Mutations in a minibinder against an FMN reductase-like protein

A proline on a surface loop marked the site, lying between a helix bearing leucine and arginine side chains and a short strand in the sequence, with glycine-rich loops nearby. It belonged to the target, a bacterial NADPH-dependent FMN reductase-like domain-containing protein, which was paired with a 63-residue minibinder built around two helices. All structures and effects on binding were computed rather than measured.

Target sequence: MSHTPRILVFAGSAREASFNKRLAQLMASRIGALGGEANFIDLRDYPMPLYDGDSEEAVGLPENARHLKRLFMEHEGLAIASPEYNGFITPLLKNTIDWVSRPDGDTNGLLPYQNKVAVICGASPGGLGGLRALPLLRQLLSNIGVTVLPDQLAVGGAGKAFDDQGLLADAGQAKTLDGICQRLIDTLERQQG

Starting binder: QFVLTEEELEERRQEQMKQLLNYFEDADEEGDEGLSDEENEALARAAVDQYIASIRAQYIIRQ

Modelled complex:
């Protein structure tokens, strides 16, 4: 039975003033306006220790890892706004993905990623907009079974990229973002038949 | 099921390059780093090449 595609949306940053959190919030808004069901979450609300295999063996998964696993499994799509730290993804984003991939009792650890479709975007104050981190995130997600759609947006000059209403000020970037969100919704609808 | 043509890949390359080159042309303000324009352009081209390569590794590309 088909239903409105459910898309979990978050940034790879917990910082209060994060440009990528603002971009993720905008993605959620655009997904909703285009007919998807967006659920924005802030990773600040899901603190977890750095992944440690000895800790996992001794005490199992953090409660927030179990919570995020359920959230991932409840959504057919992901939309991720990724910051770039030193040309790579953030440790927060990597750690989140890693903990969510861990088995919990009899559960296959990769179930939260199975049949998942994602879009990825980035923002930064510099000119590259996080573009160097996006291929690495694409590879990470693909390695664990997520289909990452090819269209992406890297928002450079993020300090001036958002208008007073939180929209992208550049019409071309705004059109690209809507296209990305629409393609995600369309792809998820086609998966349902 | 998801397939791209070489033309569609080139369109995506050109879009990413356009966005990066526009930024560098306007950057009289605080830029990313103390790099020359040539160095910044090289970084941009490498990043776009890596983006395209990552798509080629994961999708069916037809002529």
């Amino acid at each position: 039975m088909s239903h409105t595609p459910r898309i979990l949306v978050f940034a790879g940053s917990a910082r209060e003033a994060s440009f990528n959190k603002r971009l993720a919030q905008l993605m959620a808004s655009r997904i909703g306006a285009l007919g998807g069901e967006a659920n924005f979450i802030d990773l600040r609300d899901y603190p977890m220790p750095l992944y440690d295999g000895d800790s996992e063996e001794a005490v199992g998964l953090p409660e927030n890892a179990r919570h995020l696993k359920r959230l991932f499994m409840e959504h057919e799509g992901l939309a991720i706004a990724s910051p770039e730290y030193n040309g790579f993804i953030t440790p927060l984003l990597k750690n989140t993905i890693d903990w969510v991939s861990r088995p919990d009792g009899d559960t296959n650890g990769l179930l939260p990623y199975q049949n998942k479709v994602a879009v990825i975007c980035g923002a930064s104050p510099g000119g590259l907009g996080g573009l160097r981190a996006l291929p690495l995130l694409r590879q990470l997600l693909s390695n664990i079974g997520v289909t990452v759609l090819p269209d992406q947006l890297a928002v450079g000059g993020a300090g001036k990229a958002f208008d007073d209403q939180g929209l992208l000020a550049d019409a071309g970037q705004a059109k690209t973002l809507d296209g990305i969100c629409q393609r995600l919704i369309d792809t998820l609808e086609r998966q349902q038949g | 099921q998801f397939v791209l043509t070489e033309e569609e890949l080139e369109e995506r390359r050109q879009e990413q390059m356009k966005q990066l080159l526009n930024y560098f042309e306007d950057a009289d303000e605080e830029g990313d780093e103390g790099l020359s324009d040539e160095e910044n352009e090289a970084l941009a081209r490498a990043a776009v090449d890596q983006y395209i390569a990552s798509i080629r590794a994961q999708y069916i590309i037809r002529q």

The proline was target Pro150, and binder Leu4, Ile55 and Tyr59 initially rested against it. Below, residues numbered up to 63 belong to the binder and higher numbers to the target. Each mutant was made from, and compared with, the best design so far, called the reference.

Basically, Gln58 to Glu moved predicted binding nowhere. In the binder's second helix, Gln58 had lain against target Arg138 and Ser142 and hydrogen-bonded to the serine. Glutamate only grazed them and formed no salt bridge with the arginine. The glutamine's contacts seemed dispensable, and the starting design remained the reference.

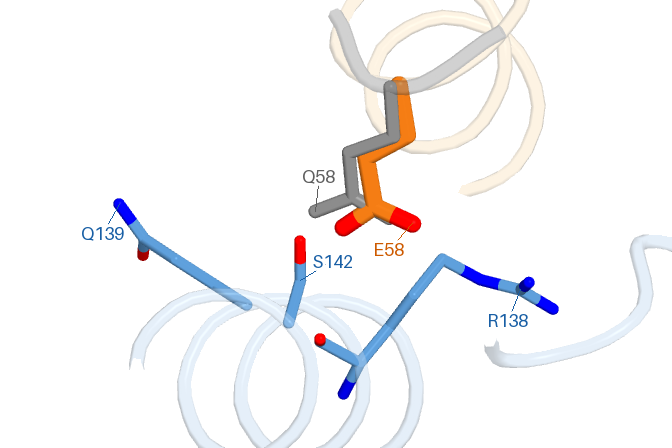
Gln58 to Glu beside target Arg138, Gln139 and Ser142, with the old side chain gray, the new one orange and target residues blue. The close-ups each come from a single predicted structure, whose polar contacts are dashed; the text counts only contacts that most of the models share.

For Asp32 to Glu with Gln50 to Ala, the model indicated essentially unaltered binding. Asp32, in a binder loop, had hydrogen-bonded to the backbone of target Gly126 and Gly127, whereas the longer glutamate found no lasting partner. In the second helix, alanine gave up most of the packing of Gln50 on Pro135. A new contact between binder Gln16 and target Leu131 may have offset these losses. Neither mutation was kept.

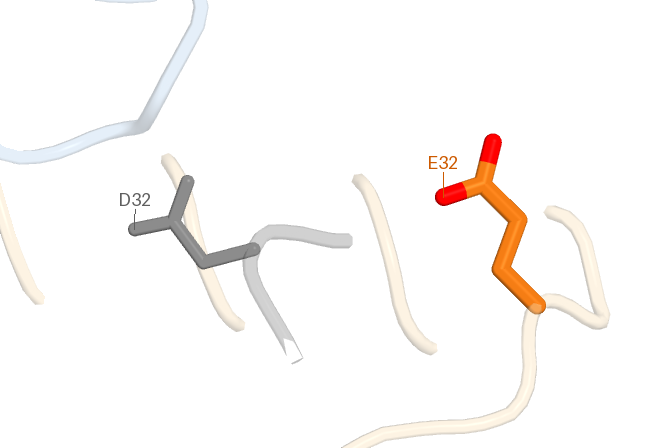
Asp32 to Glu, with the old binder overlaid on the new pose and no target residue near enough to draw.

Tyr23 to Asn rendered the binder more potent in predicted binding. The tyrosine, in the first helix, had rested on target Gly126, Gly127 and Gly157. Asparagine fitted against Gly127 and Gly156 and hydrogen-bonded to the backbone of both, as well as that of Ala154. Glycines leave the main chain accessible, so a small amide probably suited this surface better than a ring. Binder Gln16 and Gln19 also gained hydrogen bonds to Gln152, although Asp32 lost its bond to Gly127. This mutant became the reference.

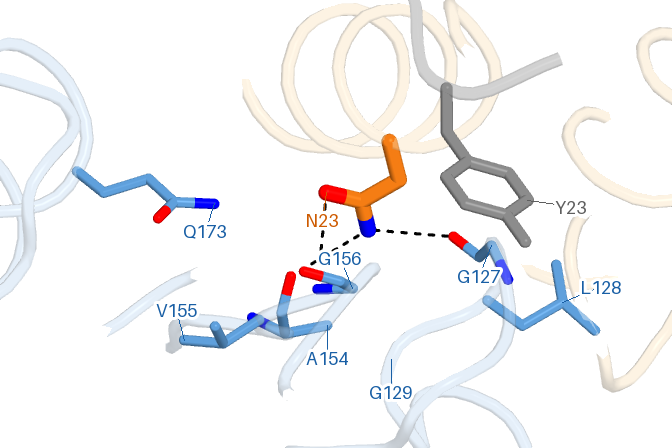
Tyr23 to Asn among target Gly127 to Gly129, Ala154 to Gly156 and Gln173.

Summed up in a word, the prediction for Gly31 to Asp was neutral. The loop glycine had only brushed target Gly126, and aspartate settled against it, while binder Gln58 gained a hydrogen bond to the backbone of Val148. The added contacts brought no evident advantage, and the reference was unchanged.

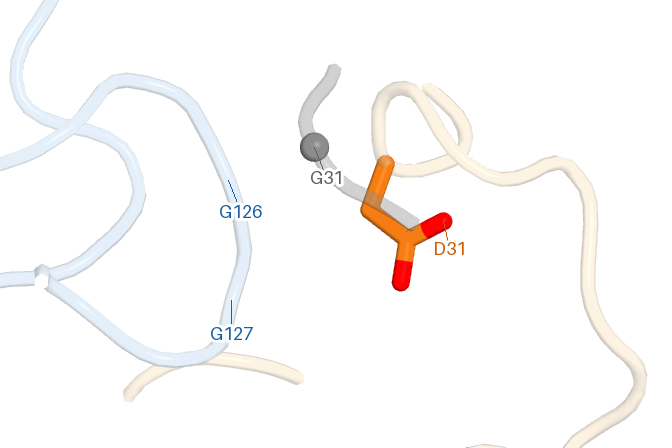
Gly31 to Asp near target Gly126 and Gly127, with the old binder overlaid on the new pose.

Glu30 to Asp with Ser54 to Asp pushed predicted binding downward. Shortening loop residue 30 removed its faint contact with target Pro125 and Gly126. In the second helix, Ser54 had packed against Pro135, but aspartate only skimmed Pro135, Arg138 and Gln139. Binder Leu4 also left Pro150 as Tyr51 moved onto it. Aspartate is a poor helix former, which may have contributed, but the two mutations were not separated. Both were dropped.

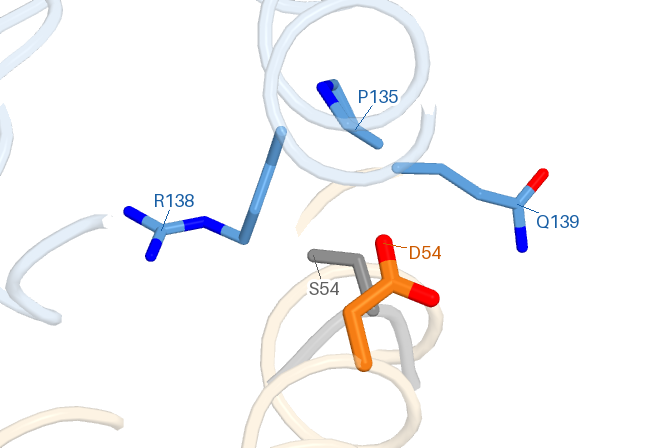
Ser54 to Asp beside target Pro135, Arg138 and Gln139.

The model's output for Gly31 to Asp with Asn40 to Met was improved binding. Asp31 lay against target Pro125 and Gly126. In the second helix, Asn40 had made no stable contact, whereas methionine reached Leu128 and gave it a flexible, nonpolar partner. Because Gly31 to Asp alone had been neutral in the same reference, the gain probably depended on methionine, by itself or together with the aspartate. Both mutations were carried forward.

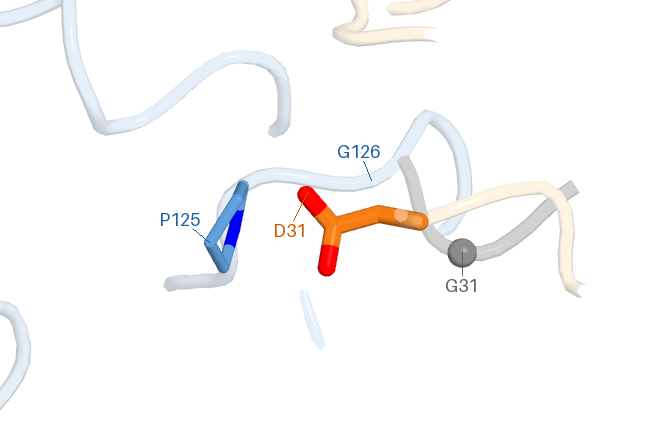
Gly31 to Asp beside target Pro125 and Gly126.

Phe2 to Gln with Glu33 to Gly left the binder with weaker predicted binding. Near the amino terminus, Phe2 had covered target Pro150, while glutamine merely approached Arg183. Glycine at loop position 33 abolished a salt bridge to Arg132. The binder also shifted on the target, and Gln16 lost its hydrogen bonds to Gln152 as Gln19 found new ones to Gly172 and Thr176. Losing either the ring or the charge could have been responsible, and the reference stood.

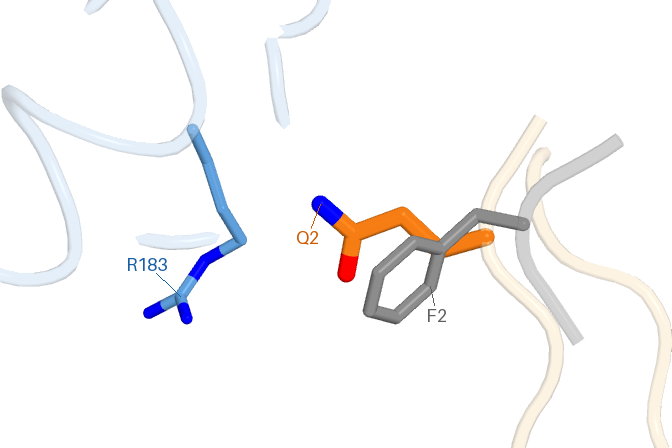
Phe2 to Gln near target Arg183, with the old binder overlaid on the new pose.

In a word, the computed verdict on Arg12 to Tyr was better. This first-helix arginine had packed against target Pro150 and formed a salt bridge with Asp151. Tyrosine lay against both and hydrogen-bonded to Asp151 and Arg183. Its hydroxyl can both donate and accept hydrogen bonds, which plausibly suited a patch with opposite charges side by side. Tyr12 entered the reference.

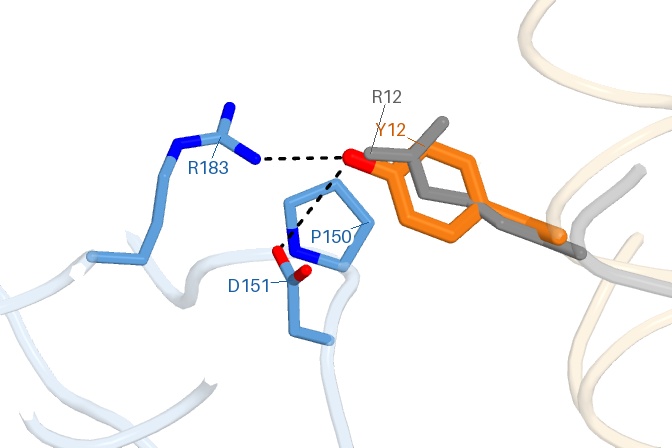
Arg12 to Tyr beside target Pro150, Asp151 and Arg183.

Asn23 to Thr drove modelled binding down. Asparagine had been hydrogen-bonded to target Gln173 and to the backbone of Gly127, Ala154 and Gly156. Threonine made only glancing contacts, presumably because its short, branched side chain could not span those groups. Nearby, binder Gln19 lost its bond to Ala154 and Asn22 its bond to Asp170. Asn23 was retained.

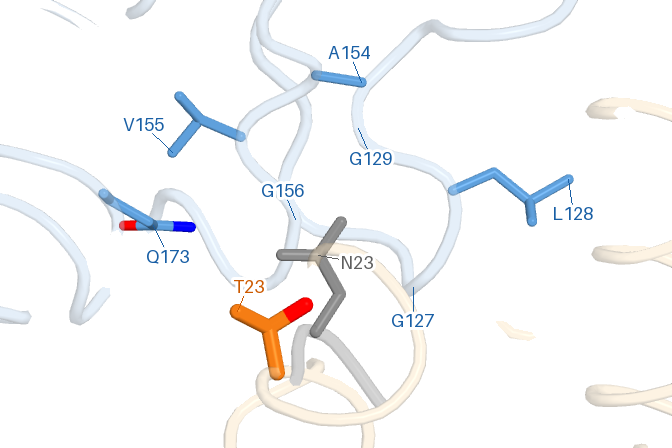
Asn23 to Thr among target Gly127 to Gly129, Ala154 to Gly156 and Gln173.

For Ile55 to Asn, the model reported severely impaired binding. From the second helix, isoleucine had packed against target Arg138 and Pro150, but asparagine kept only the proline contact. Binder Tyr12 also lost its hydrogen bond to Asp151. A proline ring and the aliphatic stem of an arginine offer an amide little in return for the water it sheds, which may explain the large penalty. The mutant was discarded.

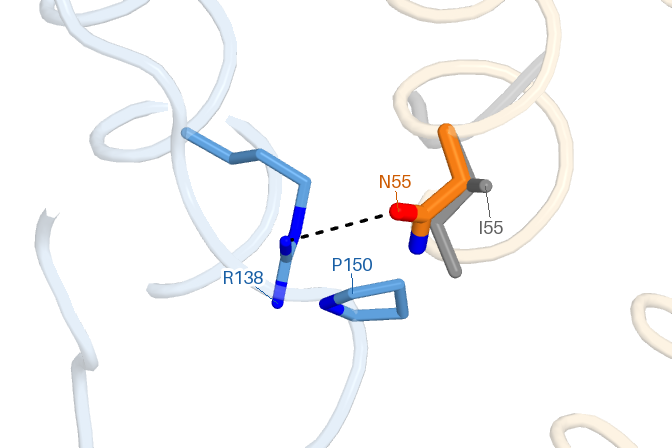
Ile55 to Asn beside target Arg138 and Pro150.

Asp31 to Val with Tyr59 to Leu rendered the binder less potent in the prediction. Valine lost the aspartate's contact with target Pro125. In the loop after the second helix, leucine still met Pro150 but did not preserve the hydrogen bond from Tyr59 to the backbone of Val148. Either loss might have mattered, and both reference residues stayed.

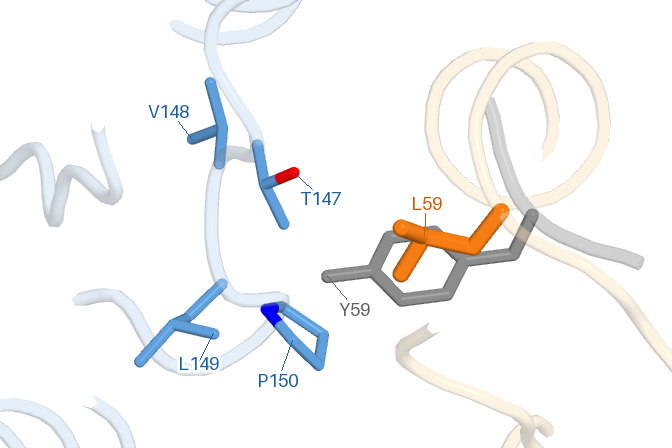
Tyr59 to Leu beside target Thr147, Val148, Leu149 and Pro150.

The one-word summary of Gln16 to Ser, as modelled, was neutral. This first-helix glutamine had leaned on target Leu131 and hydrogen-bonded to Gln152, while serine scarcely reached the leucine. Those contacts apparently contributed little, but with nothing gained, Gln16 remained.

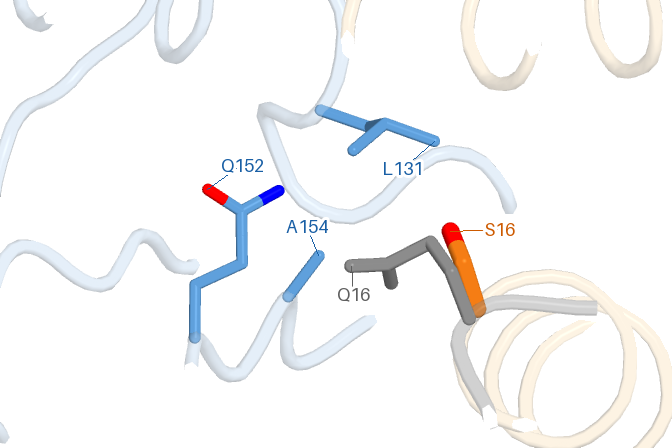
Gln16 to Ser near target Leu131, Gln152 and Ala154.

Taken together, Tyr12 to Arg and Asp26 to Asn pushed predicted binding neither up nor down. Arg12 recovered its salt bridge with target Asp151 but lacked the tyrosine's hydrogen bond to Arg183. At the end of the first helix, Asn26 made only slight contacts, yet it removed a negative charge that had sat close to target Asp170. Since tyrosine had earlier outperformed arginine, relief of that repulsion may have balanced the reversion, although Asp26 to Asn was not examined alone. The reference did not change.

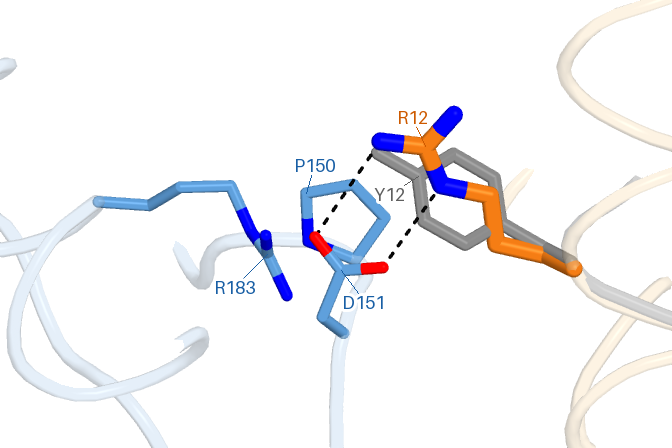
Tyr12 to Arg beside target Pro150, Asp151 and Arg183.

The model's result for Gln16 to Pro was greatly impaired binding. Proline lost the contacts with target Leu131 and Gln152, and binder Asn22 parted from Asp170. Serine had surrendered much the same contacts at position 16 without penalty, so their loss was not a sufficient explanation. More likely proline, which lacks a backbone amide hydrogen, disturbed the first helix. It was not kept.

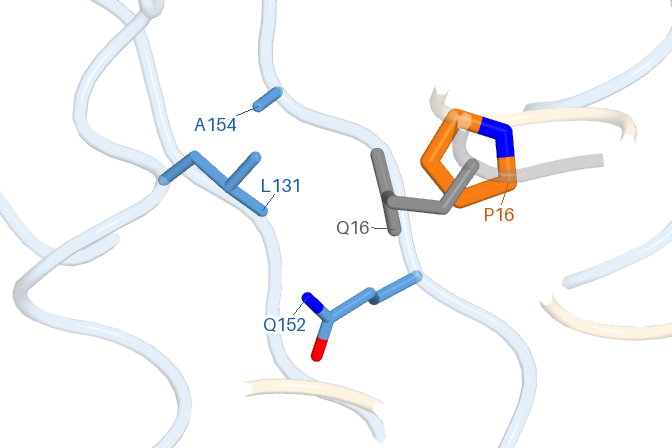
Gln16 to Pro near target Leu131, Gln152 and Ala154.

Gln19 to Ala with Asn23 to Leu made the binder far less potent in computed binding. Gln19, in the first helix, had packed against target Leu153 and hydrogen-bonded to the backbone of Gln152 and Ala154, and alanine did none of this. Leucine, although close to asparagine in size, kept only the packing on Gly127 and none of the hydrogen bonds. The pair seemed to strip the helix of its polar attachment along the target strand, with the share of each unresolved. Both amides stayed in the reference.

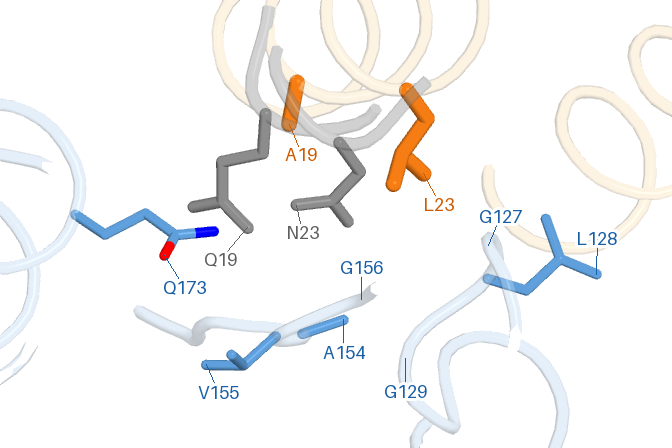
Asn23 to Leu and Gln19 to Ala near target Gly127 to Gly129, Ala154 to Gly156 and Gln173.

Put briefly, the prediction for Tyr51 to Leu with Ser54 to Asp was much worse. In the second helix, Tyr51 had hydrogen-bonded to the backbone of target Pro150 and rested on Gln152. Leucine touched Gln152 and Arg138 but lost the bond, while Asp54 loosened the serine's packing on Pro135 and Arg138. Binder Gln16 and Leu20 lost contacts as well. Aspartate at 54 had now appeared in two unfavorable mutants, so the decline could not be assigned to the tyrosine alone. Neither mutation was adopted.

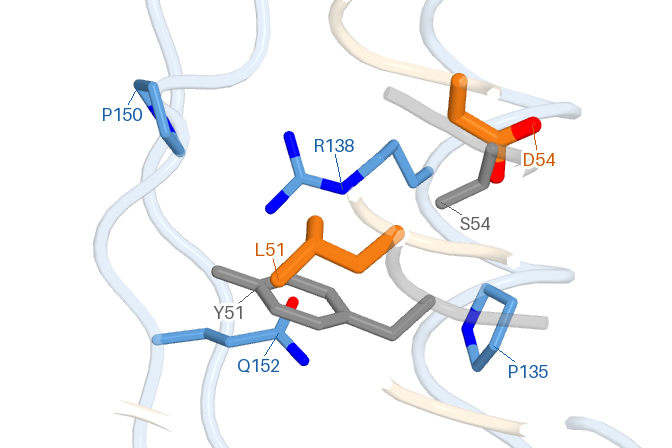
Tyr51 to Leu and Ser54 to Asp beside target Pro135, Arg138, Pro150 and Gln152.

Asp26 to His with Ser54 to Glu pushed predicted binding upward. Histidine removed the negative charge near target Asp170, and its backbone hydrogen-bonded to Lys160. Glu54 preserved the packing on Pro135 and Arg138 and extended to Gln139, forming a hydrogen bond. Glutamate has the charge of aspartate but greater reach and a stronger preference for helices, which may explain their different contacts here. The gain could be credited only to the pair, and both were kept.

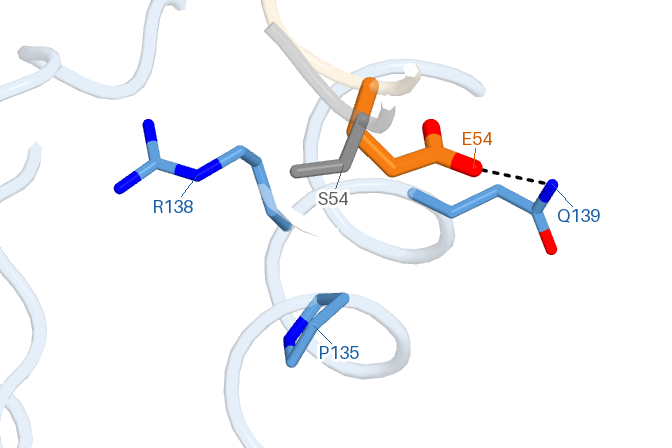
Ser54 to Glu beside target Pro135, Arg138 and Gln139.

That mutant was the best design overall. It differed from the start by Arg12 to Tyr, Tyr23 to Asn, Asp26 to His, Gly31 to Asp, Asn40 to Met and Ser54 to Glu. Its predicted binding was far better than that of the starting binder, and its interface was modelled with confidence.

Final binder: QFVLTEEELEEYRQEQMKQLLNNFEHADEEDDEGLSDEEMEALARAAVDQYIAEIRAQYIIRQ

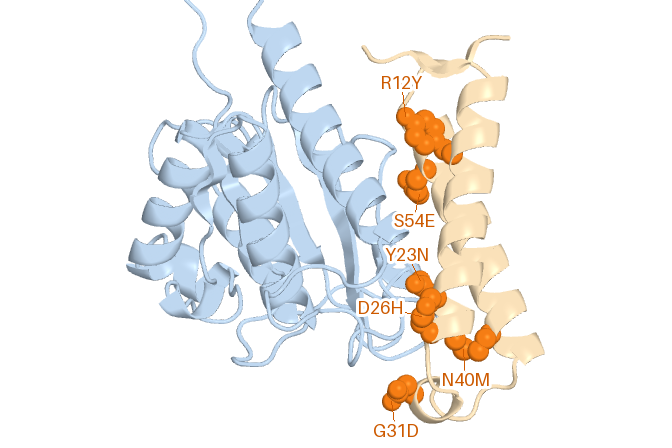
The whole final complex, with the target pale blue, the binder pale orange and the side chains that differ from the start as orange spheres.

Against this target, the predictions favored a binder that combined hydrogen bonds to exposed backbone with nonpolar packing around Pro150. Along the target strand and glycine-rich loops they favored amides, most clearly binder Asn23, which outperformed both tyrosine and threonine, and probably Gln19. Around the proline they favored hydrophobic Ile55, together with Tyr12 bridging target Asp151 and Arg183. Evidence from paired mutations also supported Tyr51 and Tyr59 for packing and backbone hydrogen bonds, Met40 against target Leu128, a long polar side chain such as glutamate at 54, no negative charge at 26, and retention of Phe2 and Glu33.

Binder positions 32, 50 and 58 tolerated the substitutions tried, and position 16 accepted serine. The predictions argued most clearly against proline at 16 within the first helix, a polar residue in place of Ile55 and removal of the amide at 23, and more tentatively against aspartate at 54.